# Interface mutations in a nanobody designed against SpoVG

The starting design was a 120-residue nanobody (VHH) that sat along a helix near the C-terminus of septation protein SpoVG from Eubacteriales.

Target sequence: MEIISVKITSVFETGAVKAKANAVLGRFGVRGIKVCEGKSGLFVAMPSYKSAKGKYIDIFFPMDKEAKEELAGAVLRAYAEKQAENAAAAALAGQEPG

Starting design: QVQLQESGGGLVQPGGSLRLSCAASGFTFEDFQMNWVRQAPEKGLEWVSAILAKNNETYYKDSVKGRFTVSRDNAKNTLYLQMNSLKPEDAAQYYCAKGGGGSPGGGYYRGQGTQVTVSS

In silico complex, binder last:
């Protein structure tokens, strides 16, 4: 199933969840994809629900390593691009008098 | 106070190379995603490349992939962009840009830029 688009819908400045994303995969839309900070850097969490026993169960997920890496790469690329866009719109560094 | 100072721009012929640098200060450099963005006179701001903080994973706009290489030296607080096989469409003002985050210095910032001109 082809990744058609990924859109970062929210960016958070605090906490382990750094962003939320929606993806279009072929003829299907997926909401609730998250970009999260872990010990070794950013990773992508799939939409999930918390079971009665407190375990997180993915609702939508890649079935093999290649699909997982392709989807995670597309999401992280969209996140990096969104961060760069926000930075480009920001005030110029070094504008304060010394 | 966050400061970002780009350098290394100039005039080059198509097919040529340039290496841009961005000296950063006023924040813990290694904690933040760093980015290159560019703007041509008749176009809006365009993302070029990003390098992530911890694992230094890199991302590129498709039209520059394979020709441009982003890197960082966290010991020198410096971001680099190696540009090879330059095309007229690459001509732009190039900006070093700091990503956001929750740690001290967590806002978004960009430098004043450095001009890249590609002329046949």
């Amino acid at each position: 199933m082809e990744i058609i688009s990924v859109k970062i819908t929210s960016v958070f400045e605090t906490g382990a969840v750094k962003a939320k994303a929606n993806a279009v995969l072929g003829r299907f839309g997926v909401r609730g994809i998250k970009v999260c900070e872990g010990k070794s850097g950013l990773f992508v969490a799939m939409p999930s629900y918390k079971s009665a026993k407190g375990k997180y169960i993915d609702i939508f997920f890649p079935m093999d390593k290649e699909a997982k890496e392709e989807l995670a790469g597309a999401v992280l690329r969209a996140y990096a691009e969104k961060q760069a866009e926000n930075a480009a719109a920001a005030a110029l560094a070094g504008q304060e008098p010394g | 106070q966050v400061q970002l100072q780009e350098s290394g721009g100039g005039l080059v012929q198509p097919g040529g190379s340039l290496r841009l640098s961005c000296a950063a200060s006023g924040f813990t450099f290694e904690d933040f995603q760093m980015n290159w963005v560019r703007q041509a006179p008749e176009k809006g701001l365009e993302w070029v490349s990003a390098i992530l903080a911890k694992n230094n994973e890199t991302y590129y706009k498709d039209s520059v992939k394979g020709r441009f290489t982003v890197s960082r030296d966290n010991a020198k607080n410096t971001l680099y962009l190696q540009m090879n096989s330059l095309k007229p469409e690459d001509a732009a003002q190039y900006y070093c840009a700091k990503g956001g985050g929750g740690s001290p210095g967590g806002g978004y910032y960009r430098g004043q830029g450095t001009q890249v001109t590609v002329s046949s």

All structures and effects came from computational prediction, and none was confirmed by experiment. Numbering is sequential along each chain and follows no antibody scheme.

The helix presented an alanine-rich face, with target A80, A84, A87 and A88 covered by binder residues including Q33, N35, L45 and A97. Binder Y108 hydrogen-bonded to target Q83 and N86, while binder K54 and D62 formed salt bridges with target E37 and R77, respectively.

## A97I

A97I, at the base of CDR3, underperformed the starting design in silico. The alanine had rested against target A87, and the mutant could not be placed reliably. A branched side chain may have been too bulky so close to the helix.

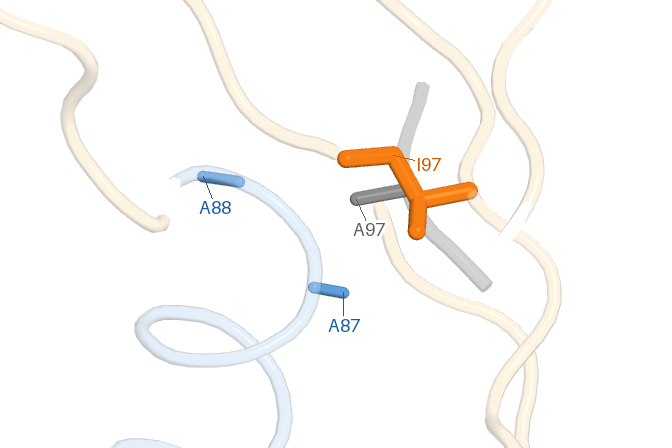
A97I near target A87 and A88, with the old side chain gray, the new one orange and target residues blue. These views use one predicted model apiece and draw its polar contacts as dashes; the discussion ignores those that don't recur across predictions.

## K54S/A97I/Y108T

Combining K54S in CDR2 with A97I and Y108T in CDR3 gave a predicted loss. No dependable complex emerged. The mutant lacked the lysine that paired with target E37 and the tyrosine that engaged Q83 and N86, but their cost could not be separated from that of A97I.

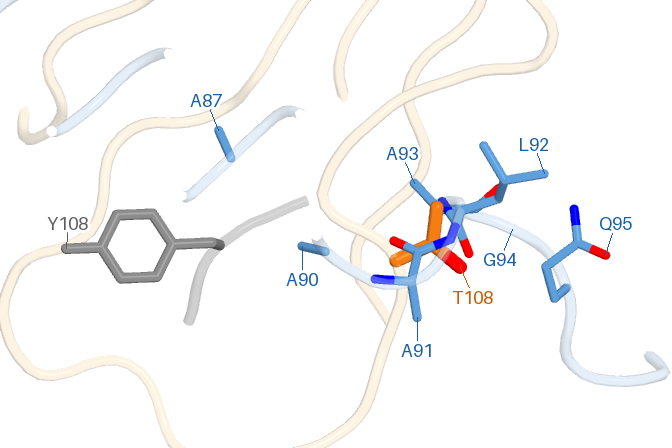
Y108T, overlaid on the earlier design's pose, near target A87, A90 and A91.

## N55S/G99Q/G101H

The mutant carrying N55S in CDR2 and G99Q/G101H in CDR3 underperformed in silico. The original residues had only grazed the target, at S40, Q83/A87 and E13, respectively, and the new arrangement was uncertain. Replacing the glycines may have crowded or stiffened CDR3, although no mutation was isolated.

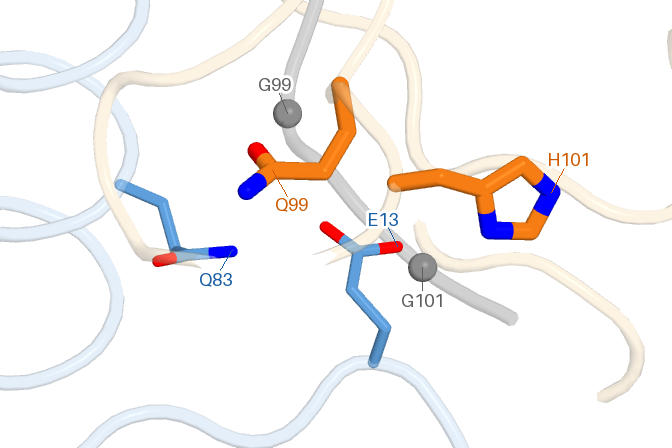
G99Q and G101H near target E13 and Q83.

## E57R

E57R in CDR2 produced a predicted gain and became the best design so far. Both side chains merely brushed target L76, and binder V37 lost its contact with target A84. The charge reversal may have suited nearby acidic target residues, but the contacts did not explain the gain.

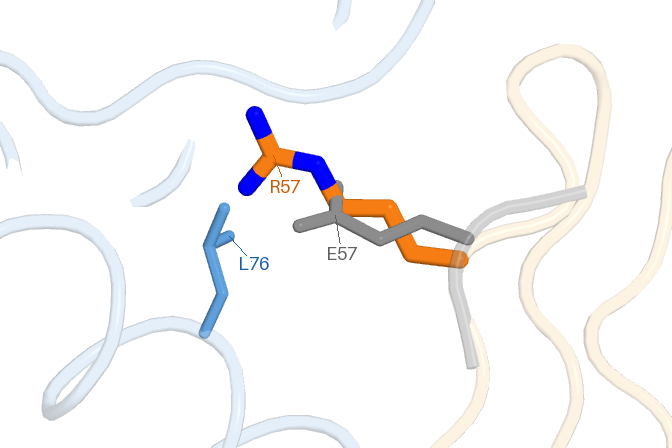
E57R beside target L76.

## L52F

With L52F added in CDR2, the mutant outperformed the E57R design in silico and was carried forward. Leucine had scarcely reached target A80, whereas phenylalanine lay against L42, L76, Y79 and A80. The larger ring appeared to fill a hydrophobic patch between the target's strand and helix.

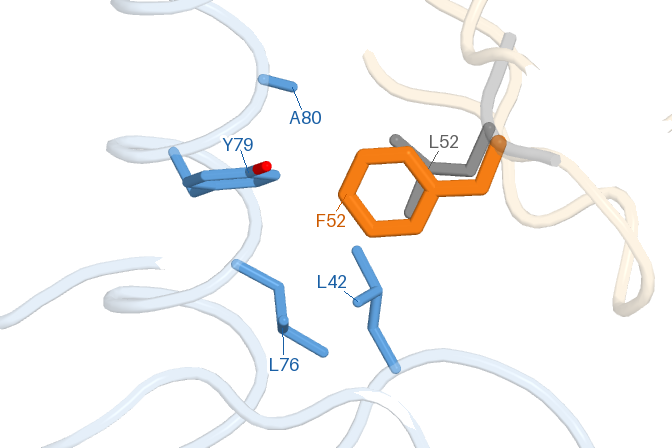
L52F among target L42, L76, Y79 and A80.

## F52Y

F52Y, at the same position, caused a large predicted loss, so phenylalanine stayed. Tyrosine hydrogen-bonded to target E37 and touched G41 and L42, but gave up L76, Y79 and A80. Binder N55 gained a hydrogen bond to target S40, while binder Y60 lost one to target R77. Satisfying the hydroxyl probably drew the ring off the hydrophobic patch.

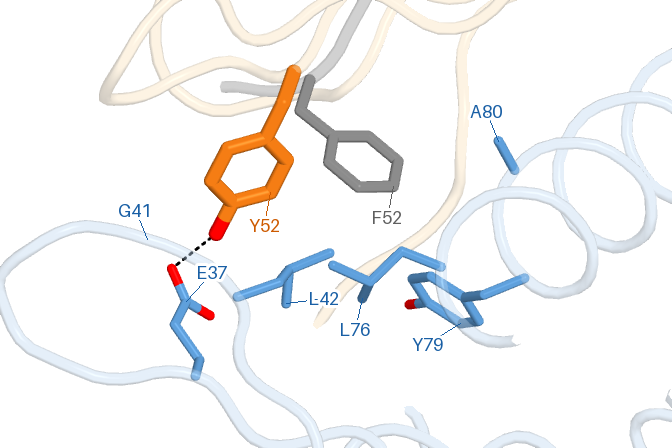
F52Y with target E37, G41, L42, L76, Y79 and A80.

## Q33V

Q33V in CDR1 greatly underperformed the best design so far in silico. Glutamine had contacted target A80 and Q83 and hydrogen-bonded to the A80 backbone, whereas valine only skimmed the surface. Binder W47, Y59 and Y60 also lost helix contacts, although Y59 picked up target G73. Valine was plausibly too short to replace the packing.

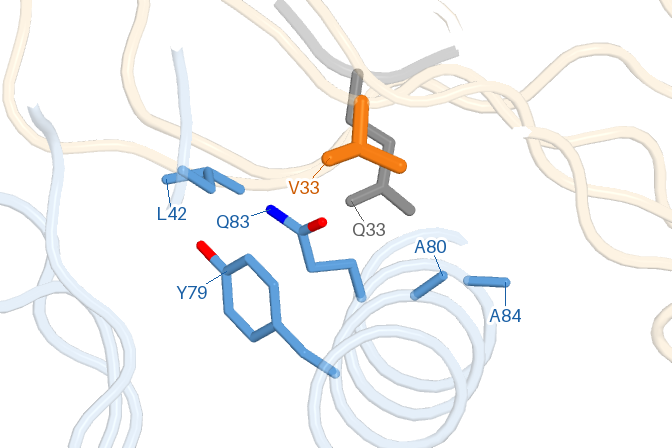
Q33V near target L42, Y79, A80 and Q83.

## Y109N

A predicted loss followed Y109N in CDR3. In the best design so far, this tyrosine had only marginal contact with target A87, and asparagine was similarly peripheral to A87 and A91. The contacts offered no clear explanation.

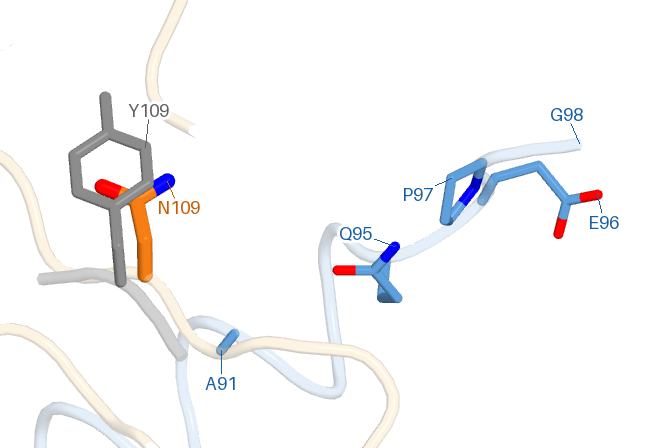
Y109N near target A91 and Q95 to G98.

## Y109F

Y109F performed about level with the best design so far in silico and was not adopted. Phenylalanine grazed target A87 as tyrosine had. Together with Y109N, this suggested that the hydroxyl was dispensable and the ring useful, perhaps in supporting the binder's own loop.

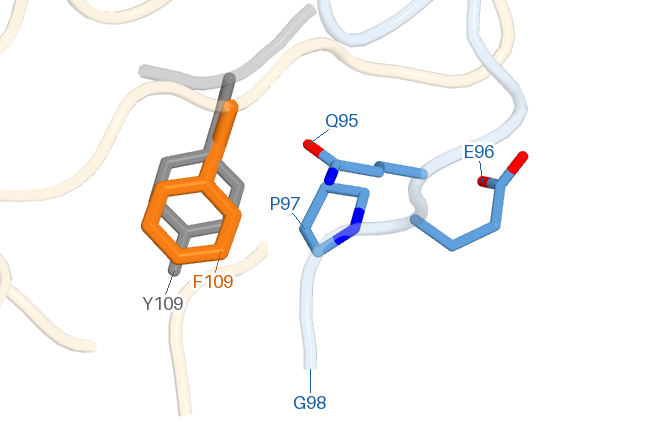
Y109F near target Q95 to G98.

## G100P

The CDR3 mutant G100P underperformed in silico. Proline added packing against target Y79 and Q83, but the glycine's backbone hydrogen bond to Q83 disappeared. So did the backbone bond between binder G102 and target E13, along with the packing of binder Q33. Proline restricts the backbone and lacks an amide hydrogen, either of which could have disturbed this network.

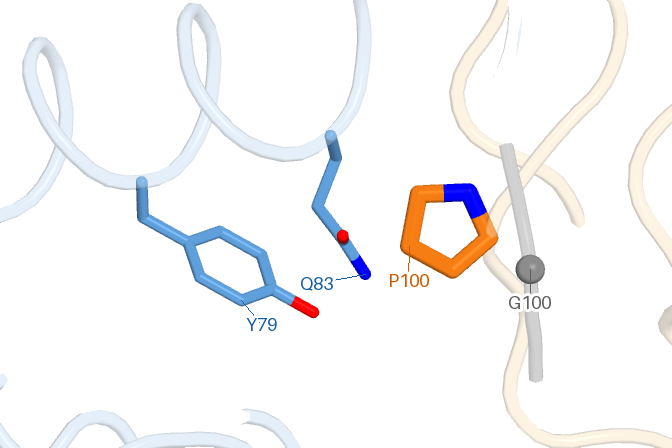
G100P beside target Y79 and Q83.

## G99L

G99L in CDR3 brought a large predicted loss. Glycine had lightly touched target Q83, and the mutant had no trustworthy placement. There may have been little room for a side chain here, consistent with the earlier mutant containing G99Q.

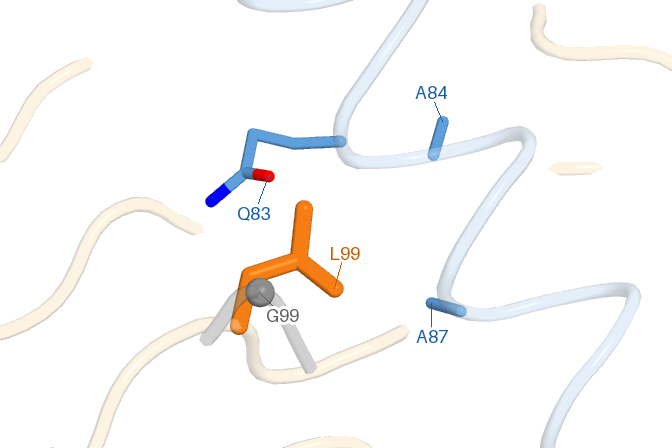
G99L near target Q83, A84 and A87.

## K98Y

K98Y in CDR3 underperformed the best design so far in silico. Neither side chain did more than brush target A87. However, binder G100 lost its hydrogen bond to target Q83, and binder Y108 gained contact with target A90 while losing its Q83 packing and N86 hydrogen bond. The effect therefore seemed indirect, transmitted through the loop.

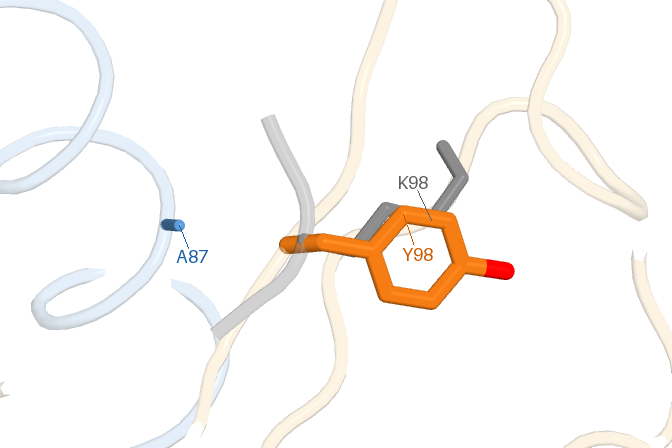
K98Y beside target A87.

## N35F

N35F in CDR1 resulted in a predicted loss. Phenylalanine kept the contact with target A84 and added Q83, and binder R57 settled against target L76. Nearby binder Q33, however, lost both its hydrogen bond and its packing, suggesting that the ring displaced a useful neighbour.

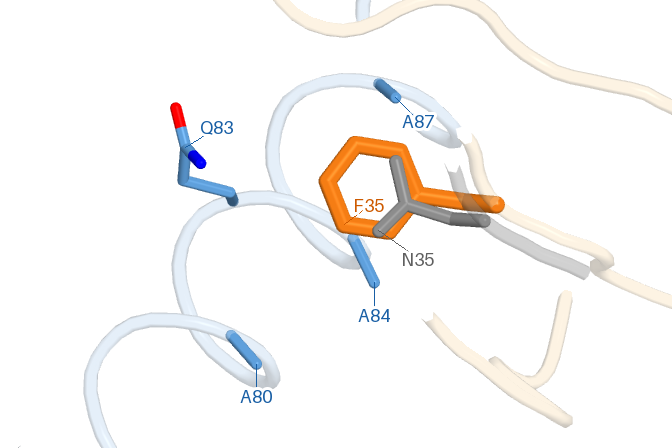
N35F near target A80, Q83, A84 and A87.

## Q33V/G106L/Y108L

Joining Q33V in CDR1 with G106L/Y108L in CDR3 led to a large predicted loss. The mutant could not be positioned with confidence. Binder G106 had made no consistent target contact, but the other mutations removed side chains that hydrogen-bonded to the helix. Because Q33V alone had been very costly, the role of the leucines remained unresolved.

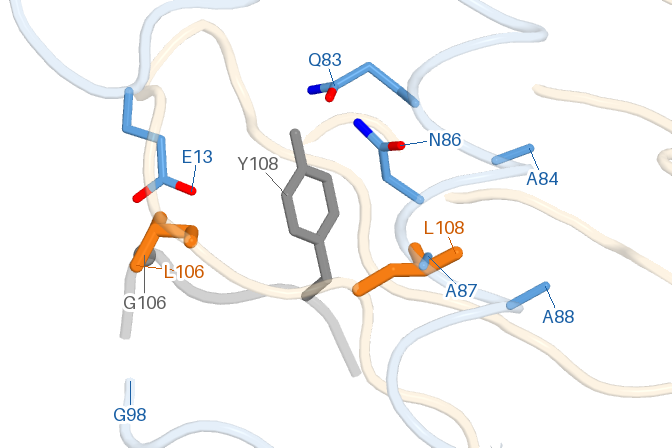
Y108L and G106L, overlaid on the earlier design's pose, near target E13, Q83, N86 and A87.

## G107Y

G107Y in CDR3 underperformed by a wide margin in silico. The glycine had no persistent target contact, and the mutant yielded no reliable complex, so contacts could not account for the result. The loop may have needed glycine's small size or flexibility.

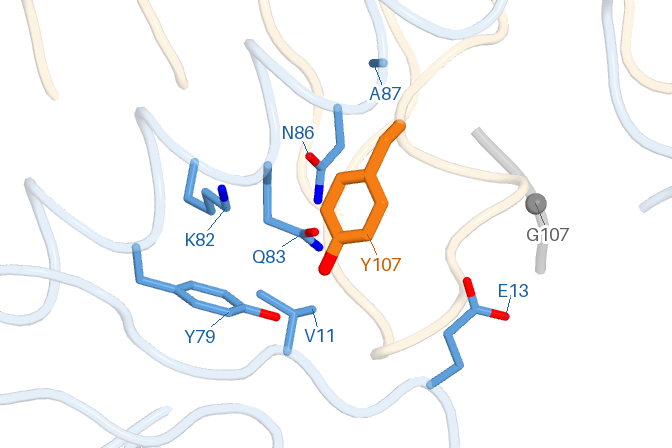
G107Y, overlaid on the earlier design's pose, near target V11, E13, Y79 and Q83.

## Q33L

Q33L in CDR1 delivered a large predicted gain and was carried forward with E57R and L52F. Leucine packed against target Y79 and A80, while binder N35 took over hydrogen bonding to the A80 backbone. The contacts of binder W47, Y59 and Y60 shifted just as with Q33V, so they did not distinguish the two outcomes. More likely, leucine's extra length reached a hydrophobic surface that valine could not.

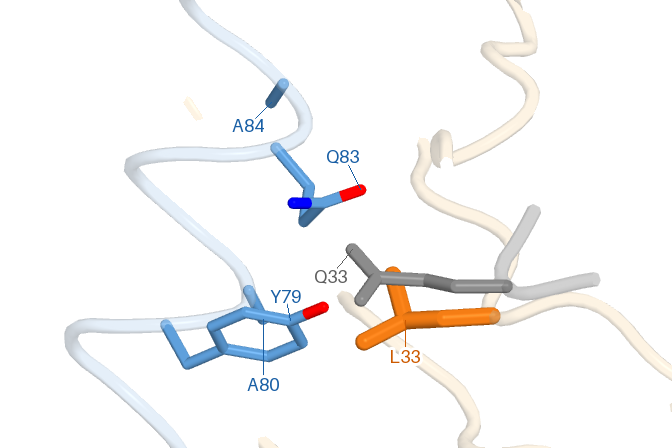
Q33L with target Y79, A80, Q83 and A84.

## A53Y/R57L/Y59F

The CDR2 mutant A53Y/R57L/Y59F outperformed the best design so far in silico and was retained. Where alanine had grazed target G41, Y53 hydrogen-bonded to target E37 and lay against E37 and L42. Binder R57 had by then formed a salt bridge with target E69 and packed against L76, whereas leucine only brushed L76. Binder F59 preserved the contacts with target G73, L76 and R77. The new tyrosine contacts may have helped, but no mutation was tested alone.

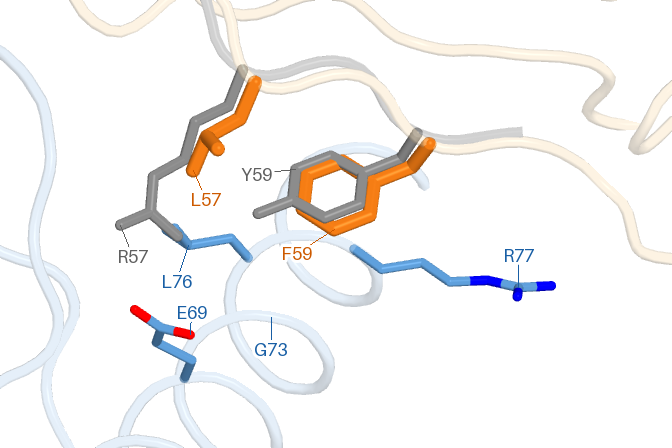
Y59F and R57L near target E69, G73, L76 and R77.

## Q33L/L52F/A53Y/E57L/Y59F

The best design overall carried these mutations relative to the start. It far outperformed the starting design in silico, and its interface was predicted with confidence.

Final design: QVQLQESGGGLVQPGGSLRLSCAASGFTFEDFLMNWVRQAPEKGLEWVSAIFYKNNLTFYKDSVKGRFTVSRDNAKNTLYLQMNSLKPEDAAQYYCAKGGGGSPGGGYYRGQGTQVTVSS

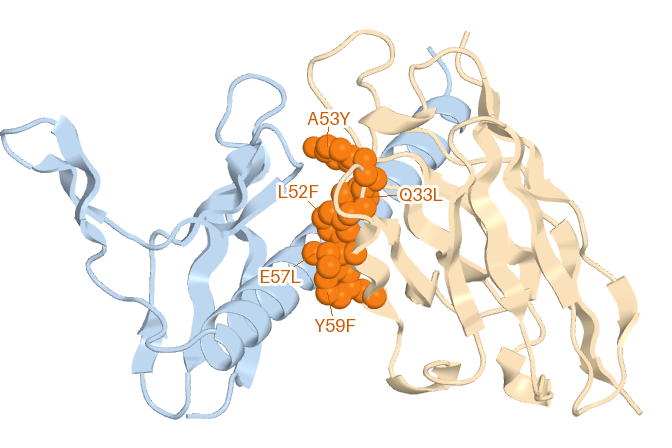
The final complex, with the target pale blue, the binder pale orange and side chains that differ from the start as orange spheres.

The predictions favored hydrophobic side chains sized to cover target L42, L76, Y79 and A80, most clearly leucine at binder position 33 and phenylalanine at 52. Binder W47 and F59 extended the packing along the helix. Polar contacts surrounded this core, linking binder N35 to the target A80 backbone, Y53 to target E37, D62 to target R77, and Y108 to target E13, Q83 and N86.

The predictions also favored keeping binder A97 and K98, an aromatic ring at 109, and glycines at 99, 100 and 107, with the CDR3 backbone free to hydrogen-bond to target Q83 and E13. They disfavored a short branched residue at binder position 33, a ring hydroxyl at 52, a large ring at 35, and added bulk or rigidity at the tested CDR3 sites.